Student: The target is a UspA domain-containing protein with this sequence: MRKFMVVLDNSTECLNAMRFAAMRAQNTGARVEILAVIPPEEFNHWIGVGEIMREEARKRIEAHYEVFAKWMREKHGVDPELVIREGEIVPEILSQIRDDAEVDILVLGAATDRKGPGPLVTQLSKSSGSLDVPIVIVPGSLSKEQLEALS

The starting minibinder is: NEAEVERRIADIMDVLFDIYDNAKDPRKASRLTKKIYRKMRELARDDPTEATLDELREIEKMLRKILREAQ

Predicted structure:
């Protein structure tokens, strides 16, 4: 087991994906790759504005990543890596898994604050035949204790 | 002190996870989580100062109060 991949976003289901990946990586000696995808954009009526907005998006992603990285280092002894891609979320996830042969498992969280498991799980389920790695879907309702038991 | 900032952020994340585990209302937990992410991203962008540490301590204090009230 070389790397767990987790997708960084603003969702609460991201929390359980991050927690599971960190616990599993700590217990197995694997690494964590945190993938963030900047959507293509809505920015580009004006020459130059798109580049400024992409740079701001990268800075926000890097700061968000640092929050999880600091936590993973302090609490789990795991030093994750960040990959930033630009494009549509599912195609870029699939491309990154294809491009990084060290990724062995994709970890996703399932939503609890709305109907259904969330758009990422839903979309990747439809594309699951194209995946080269297993998906772990971590229910958003699992407690820390339950996650520790599975890790 | 960079090491102390890292420790404060990690402790805040653990309290946030505990709040999430105890939440009866997932939408309320989601809103709190997004607010805290935004604030910590702001604090993580710049070199740490004593004001940075003070804000992190206040966030931690607030979240621990929320957790106690949820338990």
């Amino acid at each position: 087991m070389r790397k767990f991949m987790v997708v960084l976003d603003n969702s609460t289901e991201c929390l359980n994906a991050m927690r599971f990946a960190a616990m599993r990586a700590q217990n197995t000696g694997a690494r964590v790759e945190i993938l963030a995808v900047i959507p293509p954009e809505e920015f580009n009526h004006w020459i130059g504005v798109g580049e400024i907005m992409r740079e701001e998006a990268r800075k926000r992603i890097e700061a968000h990543y640092e929050v999880f990285a600091k936590w993973m280092r302090e609490k789990h002894g795991v030093d994750p890596e960040l990959v930033i891609r630009e494009g549509e979320i599912v195609p870029e996830i699939l491309s990154q898994i294809r491009d990084d042969a060290e990724v062995d498992i994709l970890v996703l969280g399932a939503a609890t604050d709305r109907k259904g498991p969330g758009p990422l799980v839903t979309q990747l389920s439809k594309s699951s035949g194209s995946l080269d790695v297993p998906i772990v879907i971590v229910p958003g309702s699992l407690s820390k204790e339950q996650l520790e038991a599975l890790s | 002190n960079e090491a102390e900032v890292e420790r404060r952020i990690a402790d805040i994340m653990d309290v946030l996870f505990d709040i999430y585990d105890n939440a009866k209302d997932p939408r309320k937990a989601s809103r709190l989580t997004k607010k805290i992410y935004r604030k910590m991203r702001e604090l993580a962008r710049d070199d740490p100062t004593e004001a940075t540490l003070d804000e992190l301590r206040e966030i931690e204090k607030m979240l621990r109060k929320i957790l106690r009230e949820a338990q």

Where do they meet?

Tutor: Mostly along the target's helices. Binder helix 1 lays I9, M13 and F17 across a hydrophobic patch formed by target L15, V67, F68 and W71. Around it, binder E6, D11, D14 and D21 form salt bridges with target R73, K75 and R19. Binder helix 2 adds Y37 and R41 near target H64. Every structure and binding outcome here is a computed prediction, untested by experiment.

Student: Let's compare each candidate with the best design so far, the parent. Does F17Q leave binding better or worse?

Tutor: Far worse, by prediction. Binder F17 rests against target L15, R19 and W71, while the glutamine candidate has no reliable placement. A polar amide is probably a poor substitute for an aromatic ring on that largely nonpolar surface.

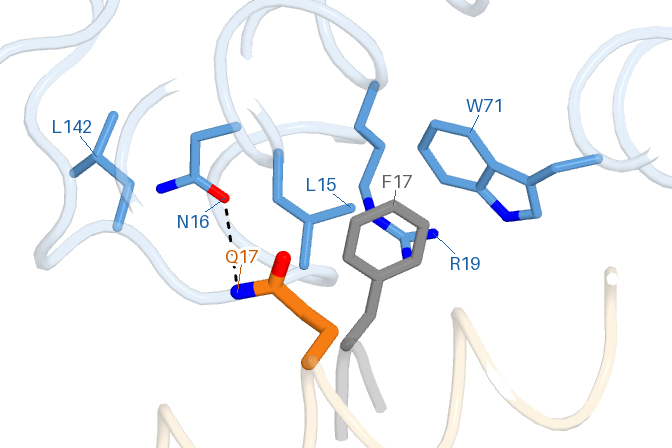
F17Q beside target L15, R19 and W71, with the old side chain gray, the new one orange and target residues blue. These views use one predicted model apiece and draw its polar contacts as dashes; a bond that most other predictions lack is treated as absent in the text.

Student: What do A10Y and A29L together do to complex formation?

Tutor: It is predicted to be strongly disfavoured. Binder A10 sits against target W71, E74 and K75, and binder A29 only grazes target T12. No clear bound arrangement emerges afterward. Tyrosine may be too bulky for alanine's space, though the leucine could also contribute.

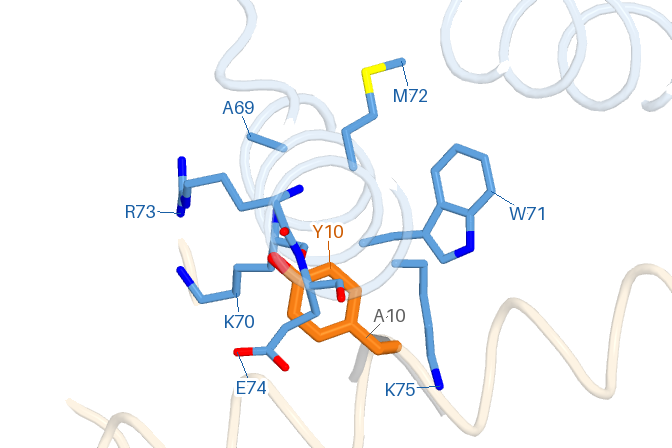
A10Y laid onto the parent's pose, near target W71, E74 and K75.

Student: Say we introduce A10E and R41D. Gain, loss, or no real change?

Tutor: A large predicted loss. Binder R41 hydrogen-bonds to target N10 and leans on A63 and H64, which a short aspartate may not reach. Glutamate at binder position 10 could also repel target E74. Without a dependable model of this complex, both remain guesses.

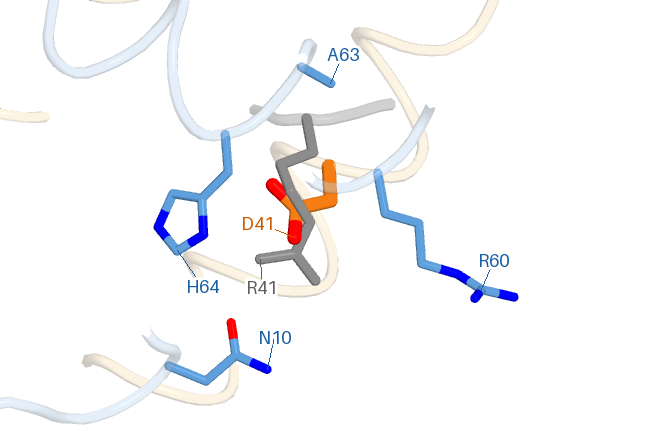
R41D with target N10, A63 and H64.

Student: Is A10L with D14T an upgrade?

Tutor: No, a steep predicted downgrade. Binder D14 hydrogen-bonds to target W71 and pairs with the charge of K75. The new contacts are uncertain, but threonine cannot make that salt bridge, and leucine may crowd the spot where alanine fits.

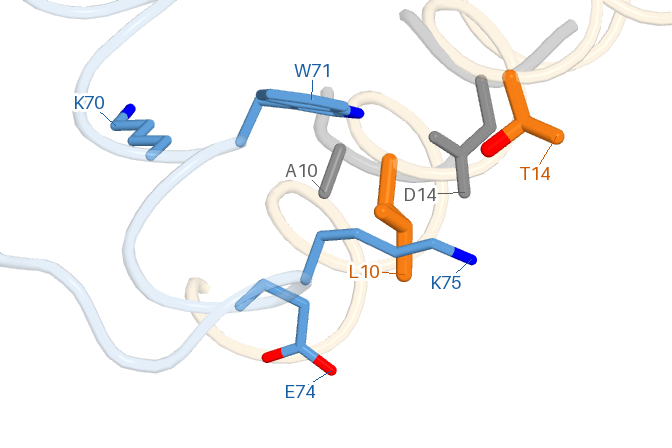
A10L and D14T beside target W71, E74 and K75.

Student: Could R45P boost affinity?

Tutor: No, it is expected to reduce binding. Binder R45, in helix 2, touches target A63, and the proline candidate cannot be placed with confidence. Proline lacks the backbone hydrogen that helices use for bonding, so the cost may lie in the helix as well as the contact.

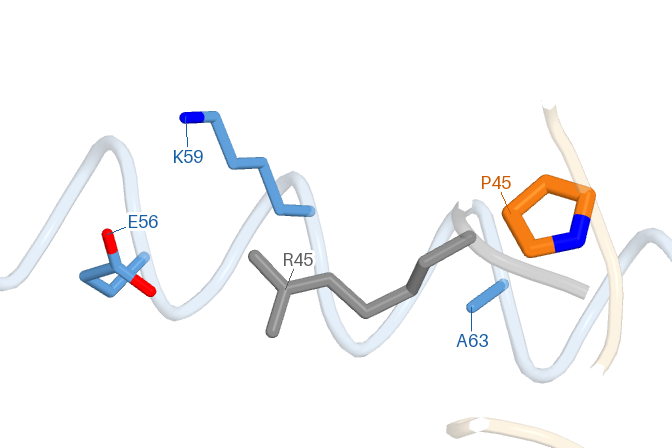
R45P near target E56, K59 and A63.

Student: Is binding better or worse with A10S and D11N?

Tutor: Much worse in the prediction, with no settled pose. Neutral asparagine gives up binder D11's salt bridge to target K75, while serine brings a hydroxyl to alanine's snug position beside target W71. Both changes look mild, and either could be responsible.

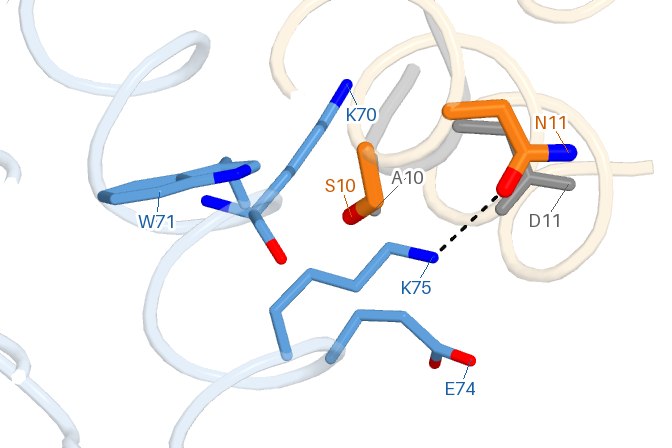
A10S and D11N with target W71, E74 and K75.

Student: What is the forecast for complex formation with F17D?

Tutor: It is predicted to be heavily disfavoured. The ring covering target L15, R19 and W71 is gone, and no convincing complex remains. Aspartate might seem a partner for target R19, but this result and F17Q suggest that nonpolar packing matters more here.

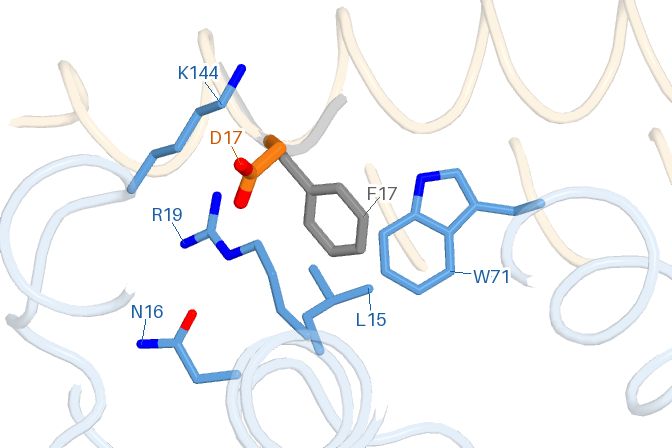
F17D overlaid on the parent's pose, beside target L15, R19 and W71.

Student: Suppose we make R27K. Gain, loss, or no real change?

Tutor: A large predicted gain, and this becomes the parent. In binder helix 2, R27 rests on target D113, which lysine only brushes. Elsewhere, binder Y37 and R41 gain hydrogen bonds to target H64, and R41 reaches target V67, while binder Y20 lets go of target G140. The benefit may come from this resettling, since the lysine's own contact doesn't explain it.

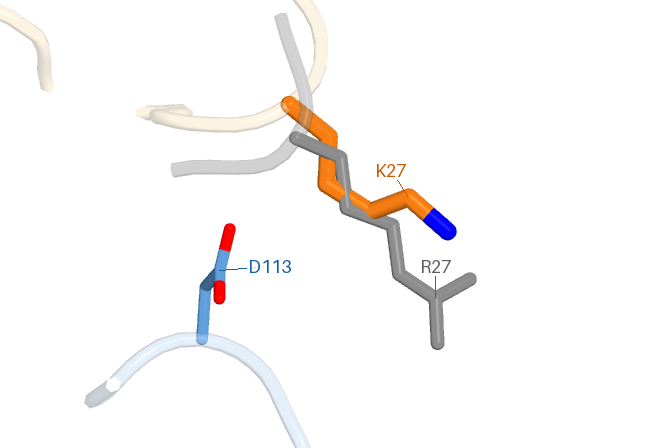
R27K beside target D113.

Student: Are M13D and R45E an upgrade on that new parent?

Tutor: No, a severe downgrade is predicted, with no trustworthy pose. Binder M13 nestles among target V67, F68 and W71, where burying a charge should be costly. That seems the likelier cause, but the charge reversal at binder position 45, next to target A63, comes with it.

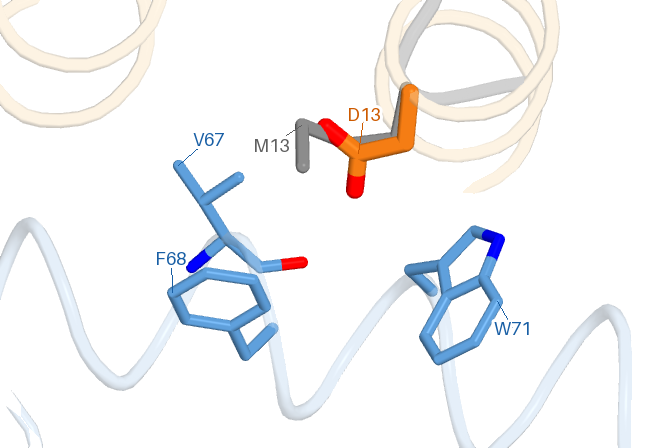
M13D laid onto the parent's pose, against target V67, F68 and W71.

Student: Might R41N strengthen binding?

Tutor: No, computed binding falls sharply. Binder R41 hydrogen-bonds to target N10 and H64 and lies against V67, whereas asparagine touches only A63. It appears too short to maintain that network, and new contacts elsewhere do not compensate.

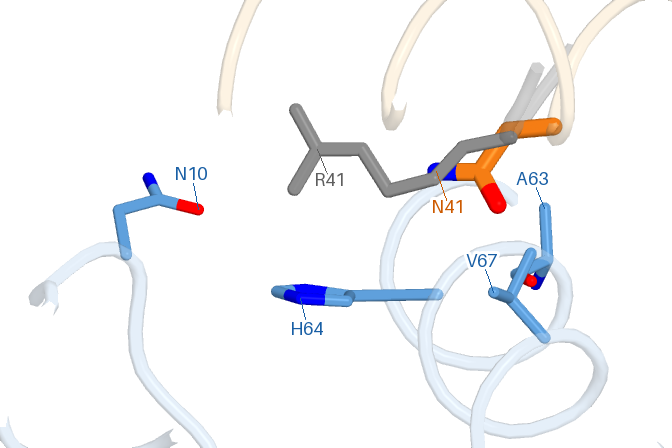
R41N with target N10, A63, H64 and V67.

Student: Do A10Q and Y37F leave binding better or worse?

Tutor: Far worse, as modelled, and the placement becomes uncertain. Phenylalanine lacks the hydroxyl for binder Y37's hydrogen bond to target H64, and glutamine adds bulk beside target E74 and K75. Replacing binder A10 again accompanies a loss, but again with a second change.

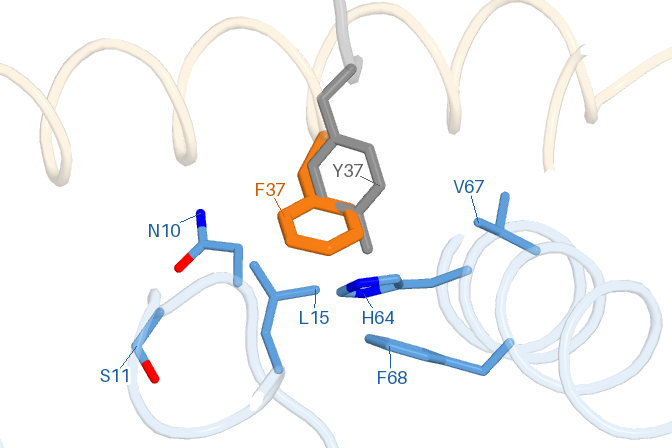
Y37F near target L15, H64 and F68.

Student: How does complex formation respond to E6K with D21E?

Tutor: It is predicted to be strongly disfavoured. Lysine at binder position 6 escapes the like charge of target E74 but loses the salt bridge to R73. Binder E21 preserves aspartate's links to target R19 and the K144 backbone. Binder Y37 and R41 also lose their hydrogen bonds to target H64. The contacts cast more suspicion on E6K without isolating it.

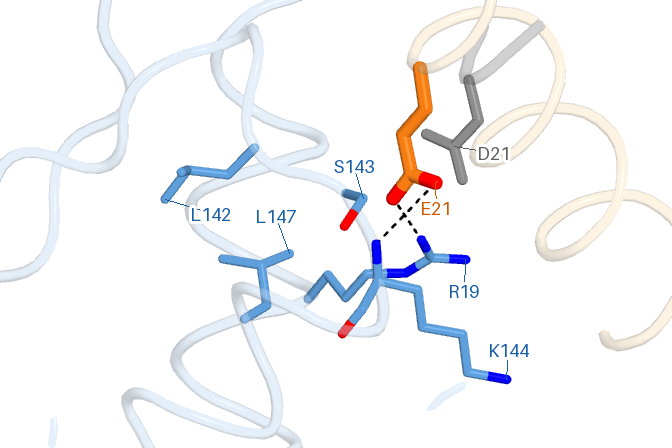
D21E beside target R19, S143 and K144.

Student: Say we put in M13F. Gain, loss, or neither?

Tutor: A large computed loss. Phenylalanine touches the same target residues as methionine, V67, F68 and W71, yet the hydrogen bonds from binder Y37 and R41 to target H64 disappear. Perhaps the rigid, wider ring alters how the binder seats itself.

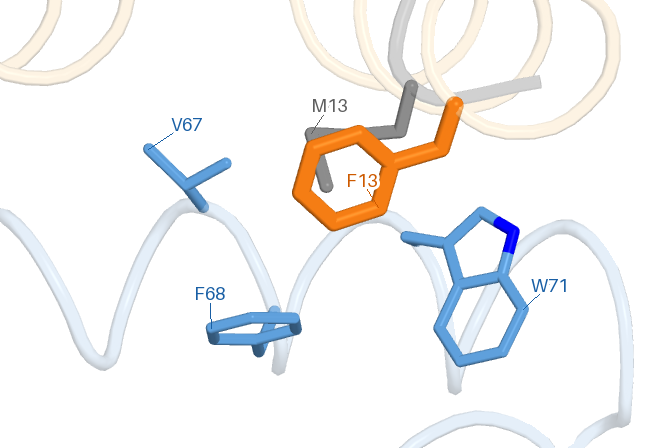
M13F against target V67, F68 and W71.

Student: Would D14F plus D21Q be an upgrade?

Tutor: No, a major predicted downgrade. The pair removes the acids that bridge to target K75 and R19, along with binder D14's hydrogen bond to target W71. No reliable pose results, which suggests that extra hydrophobic surface does not make up for those polar links.

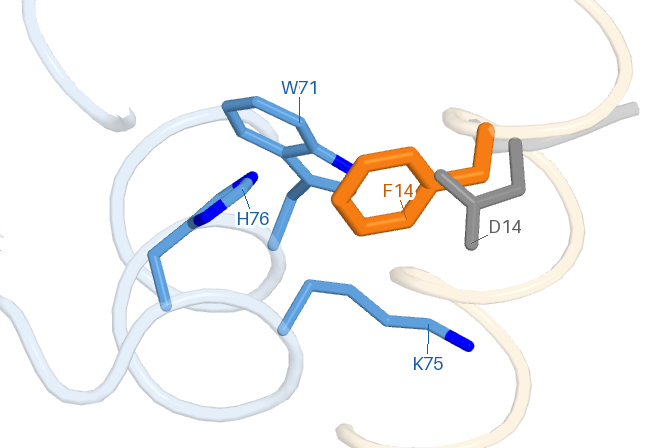
D14F superimposed on the parent's pose, near target W71, K75 and H76.

Student: Could E55M and E69D boost affinity?

Tutor: Yes, binding is expected to improve, and this candidate becomes the parent. Both positions lie in binder helix 3 and have no steady target contact beforehand. Now M55 lies against target A63, E66, V67 and K70, and binder D69 hydrogen-bonds to target T12. The pose shifts so that helix 3 takes over from helix 2 at the interface. Methionine plausibly suits this partly nonpolar patch better than glutamate, which would face acidic target E66, but the credit belongs to the pair.

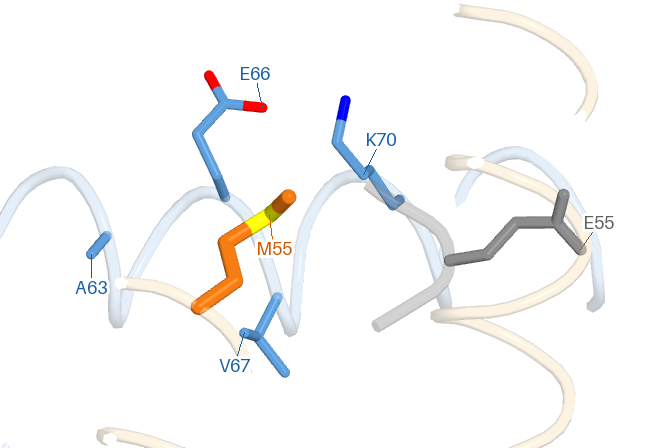
E55M with target A63, E66, V67 and K70, the old binder laid onto the new pose.

Student: Against this parent, are I9Y and F17T better or worse?

Tutor: Much worse, the prediction says. Binder I9 touches target V67 and K70, while tyrosine keeps only K70. Binder T17 still meets target L15, R19 and W71, but offers less surface than phenylalanine. That fits the other losses at position 17, though I9Y may share the blame.

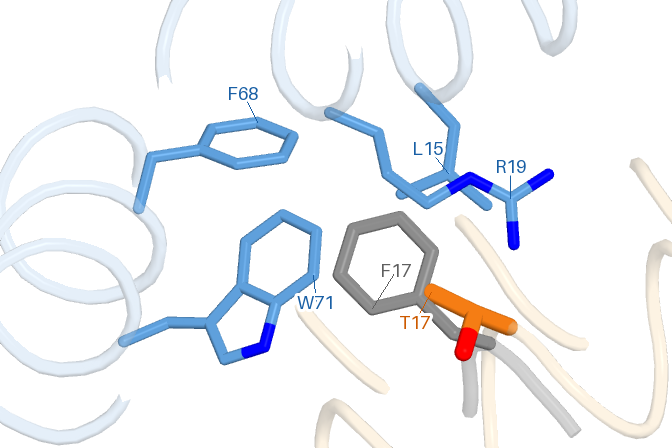
F17T beside target L15, R19 and W71.

Student: What should M13L with M62V do to complex formation?

Tutor: It is predicted to be about unaffected, so the parent stays. Leucine keeps binder M13's contacts with target V67, F68 and W71. At binder position 62, valine trades target H64 and F68 for L15. Both sites seem to accept another aliphatic side chain, at least in combination.

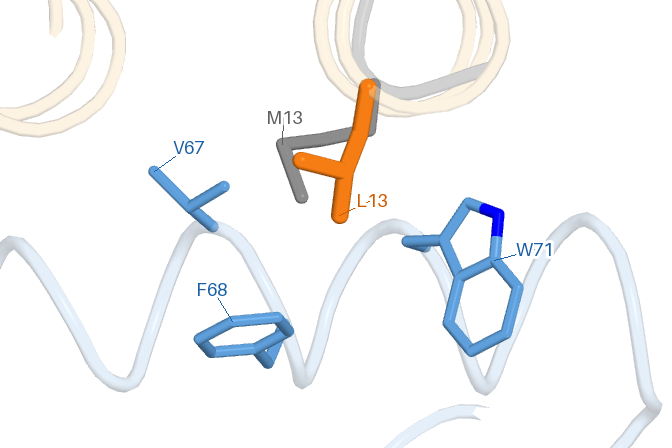
M13L among target V67, F68 and W71.

Student: And Y20F: gain, loss, or no real change?

Tutor: No real change in predicted binding, and the parent is kept. Phenylalanine retains tyrosine's packing against target T12, L15 and N16 but drops the hydrogen bond to the G140 backbone. Binder D54 also loses its salt bridge to target K59. Neither link appears essential.

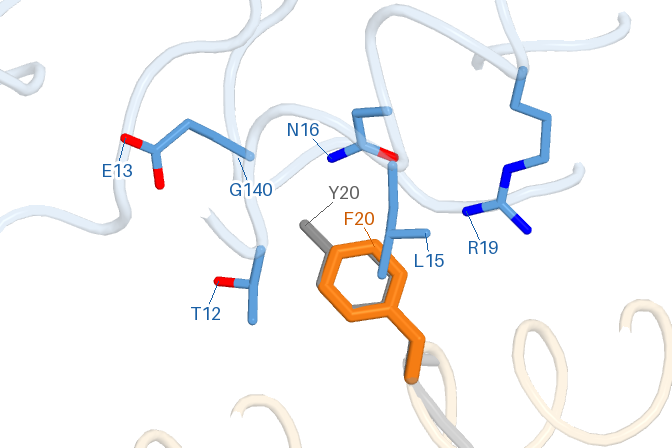
Y20F with target T12, L15, N16 and G140.

Student: Which design is best overall?

Tutor: The one carrying R27K, E55M and E69D, predicted to bind far better than the start, with a confidently modelled interface: NEAEVERRIADIMDVLFDIYDNAKDPKKASRLTKKIYRKMRELARDDPTEATLDMLREIEKMLRKILRDAQ

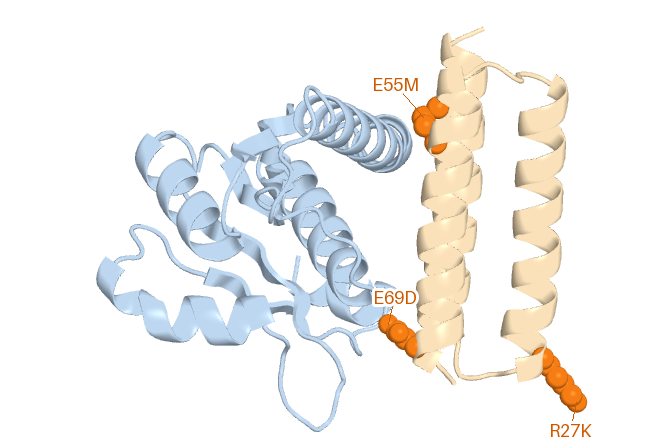
The final complex, with the target pale blue, the binder pale orange and side chains that differ from the start as orange spheres.

Student: So what does this target want from a binder?

Tutor: The predictions favour well-fitted hydrophobic cover for target L15, V67, F68 and W71. On the binder, that means phenylalanine at 17 and an aliphatic side chain at 13, methionine or apparently leucine. Position 20 accepts an aromatic ring with or without the hydroxyl. Keeping binder I9 and the small A10 looks prudent, though that evidence comes only from paired changes.

Around this core, they favour acids at binder positions 6, 11, 14 and 21, facing target R73, K75 and R19, again judging from pairs. A second helix completes the interface. While helix 2 fills that role, lysine at 27 and the long arginine at 41 are preferred. In the best design helix 3 fills it, with binder M55 and M62 supplying nonpolar packing and D69 bonding to target T12.

The predictions argue against polar or charged residues in the hydrophobic core, phenylalanine at binder position 13, proline at 45, and stripping away the acids that meet the target's basic rim.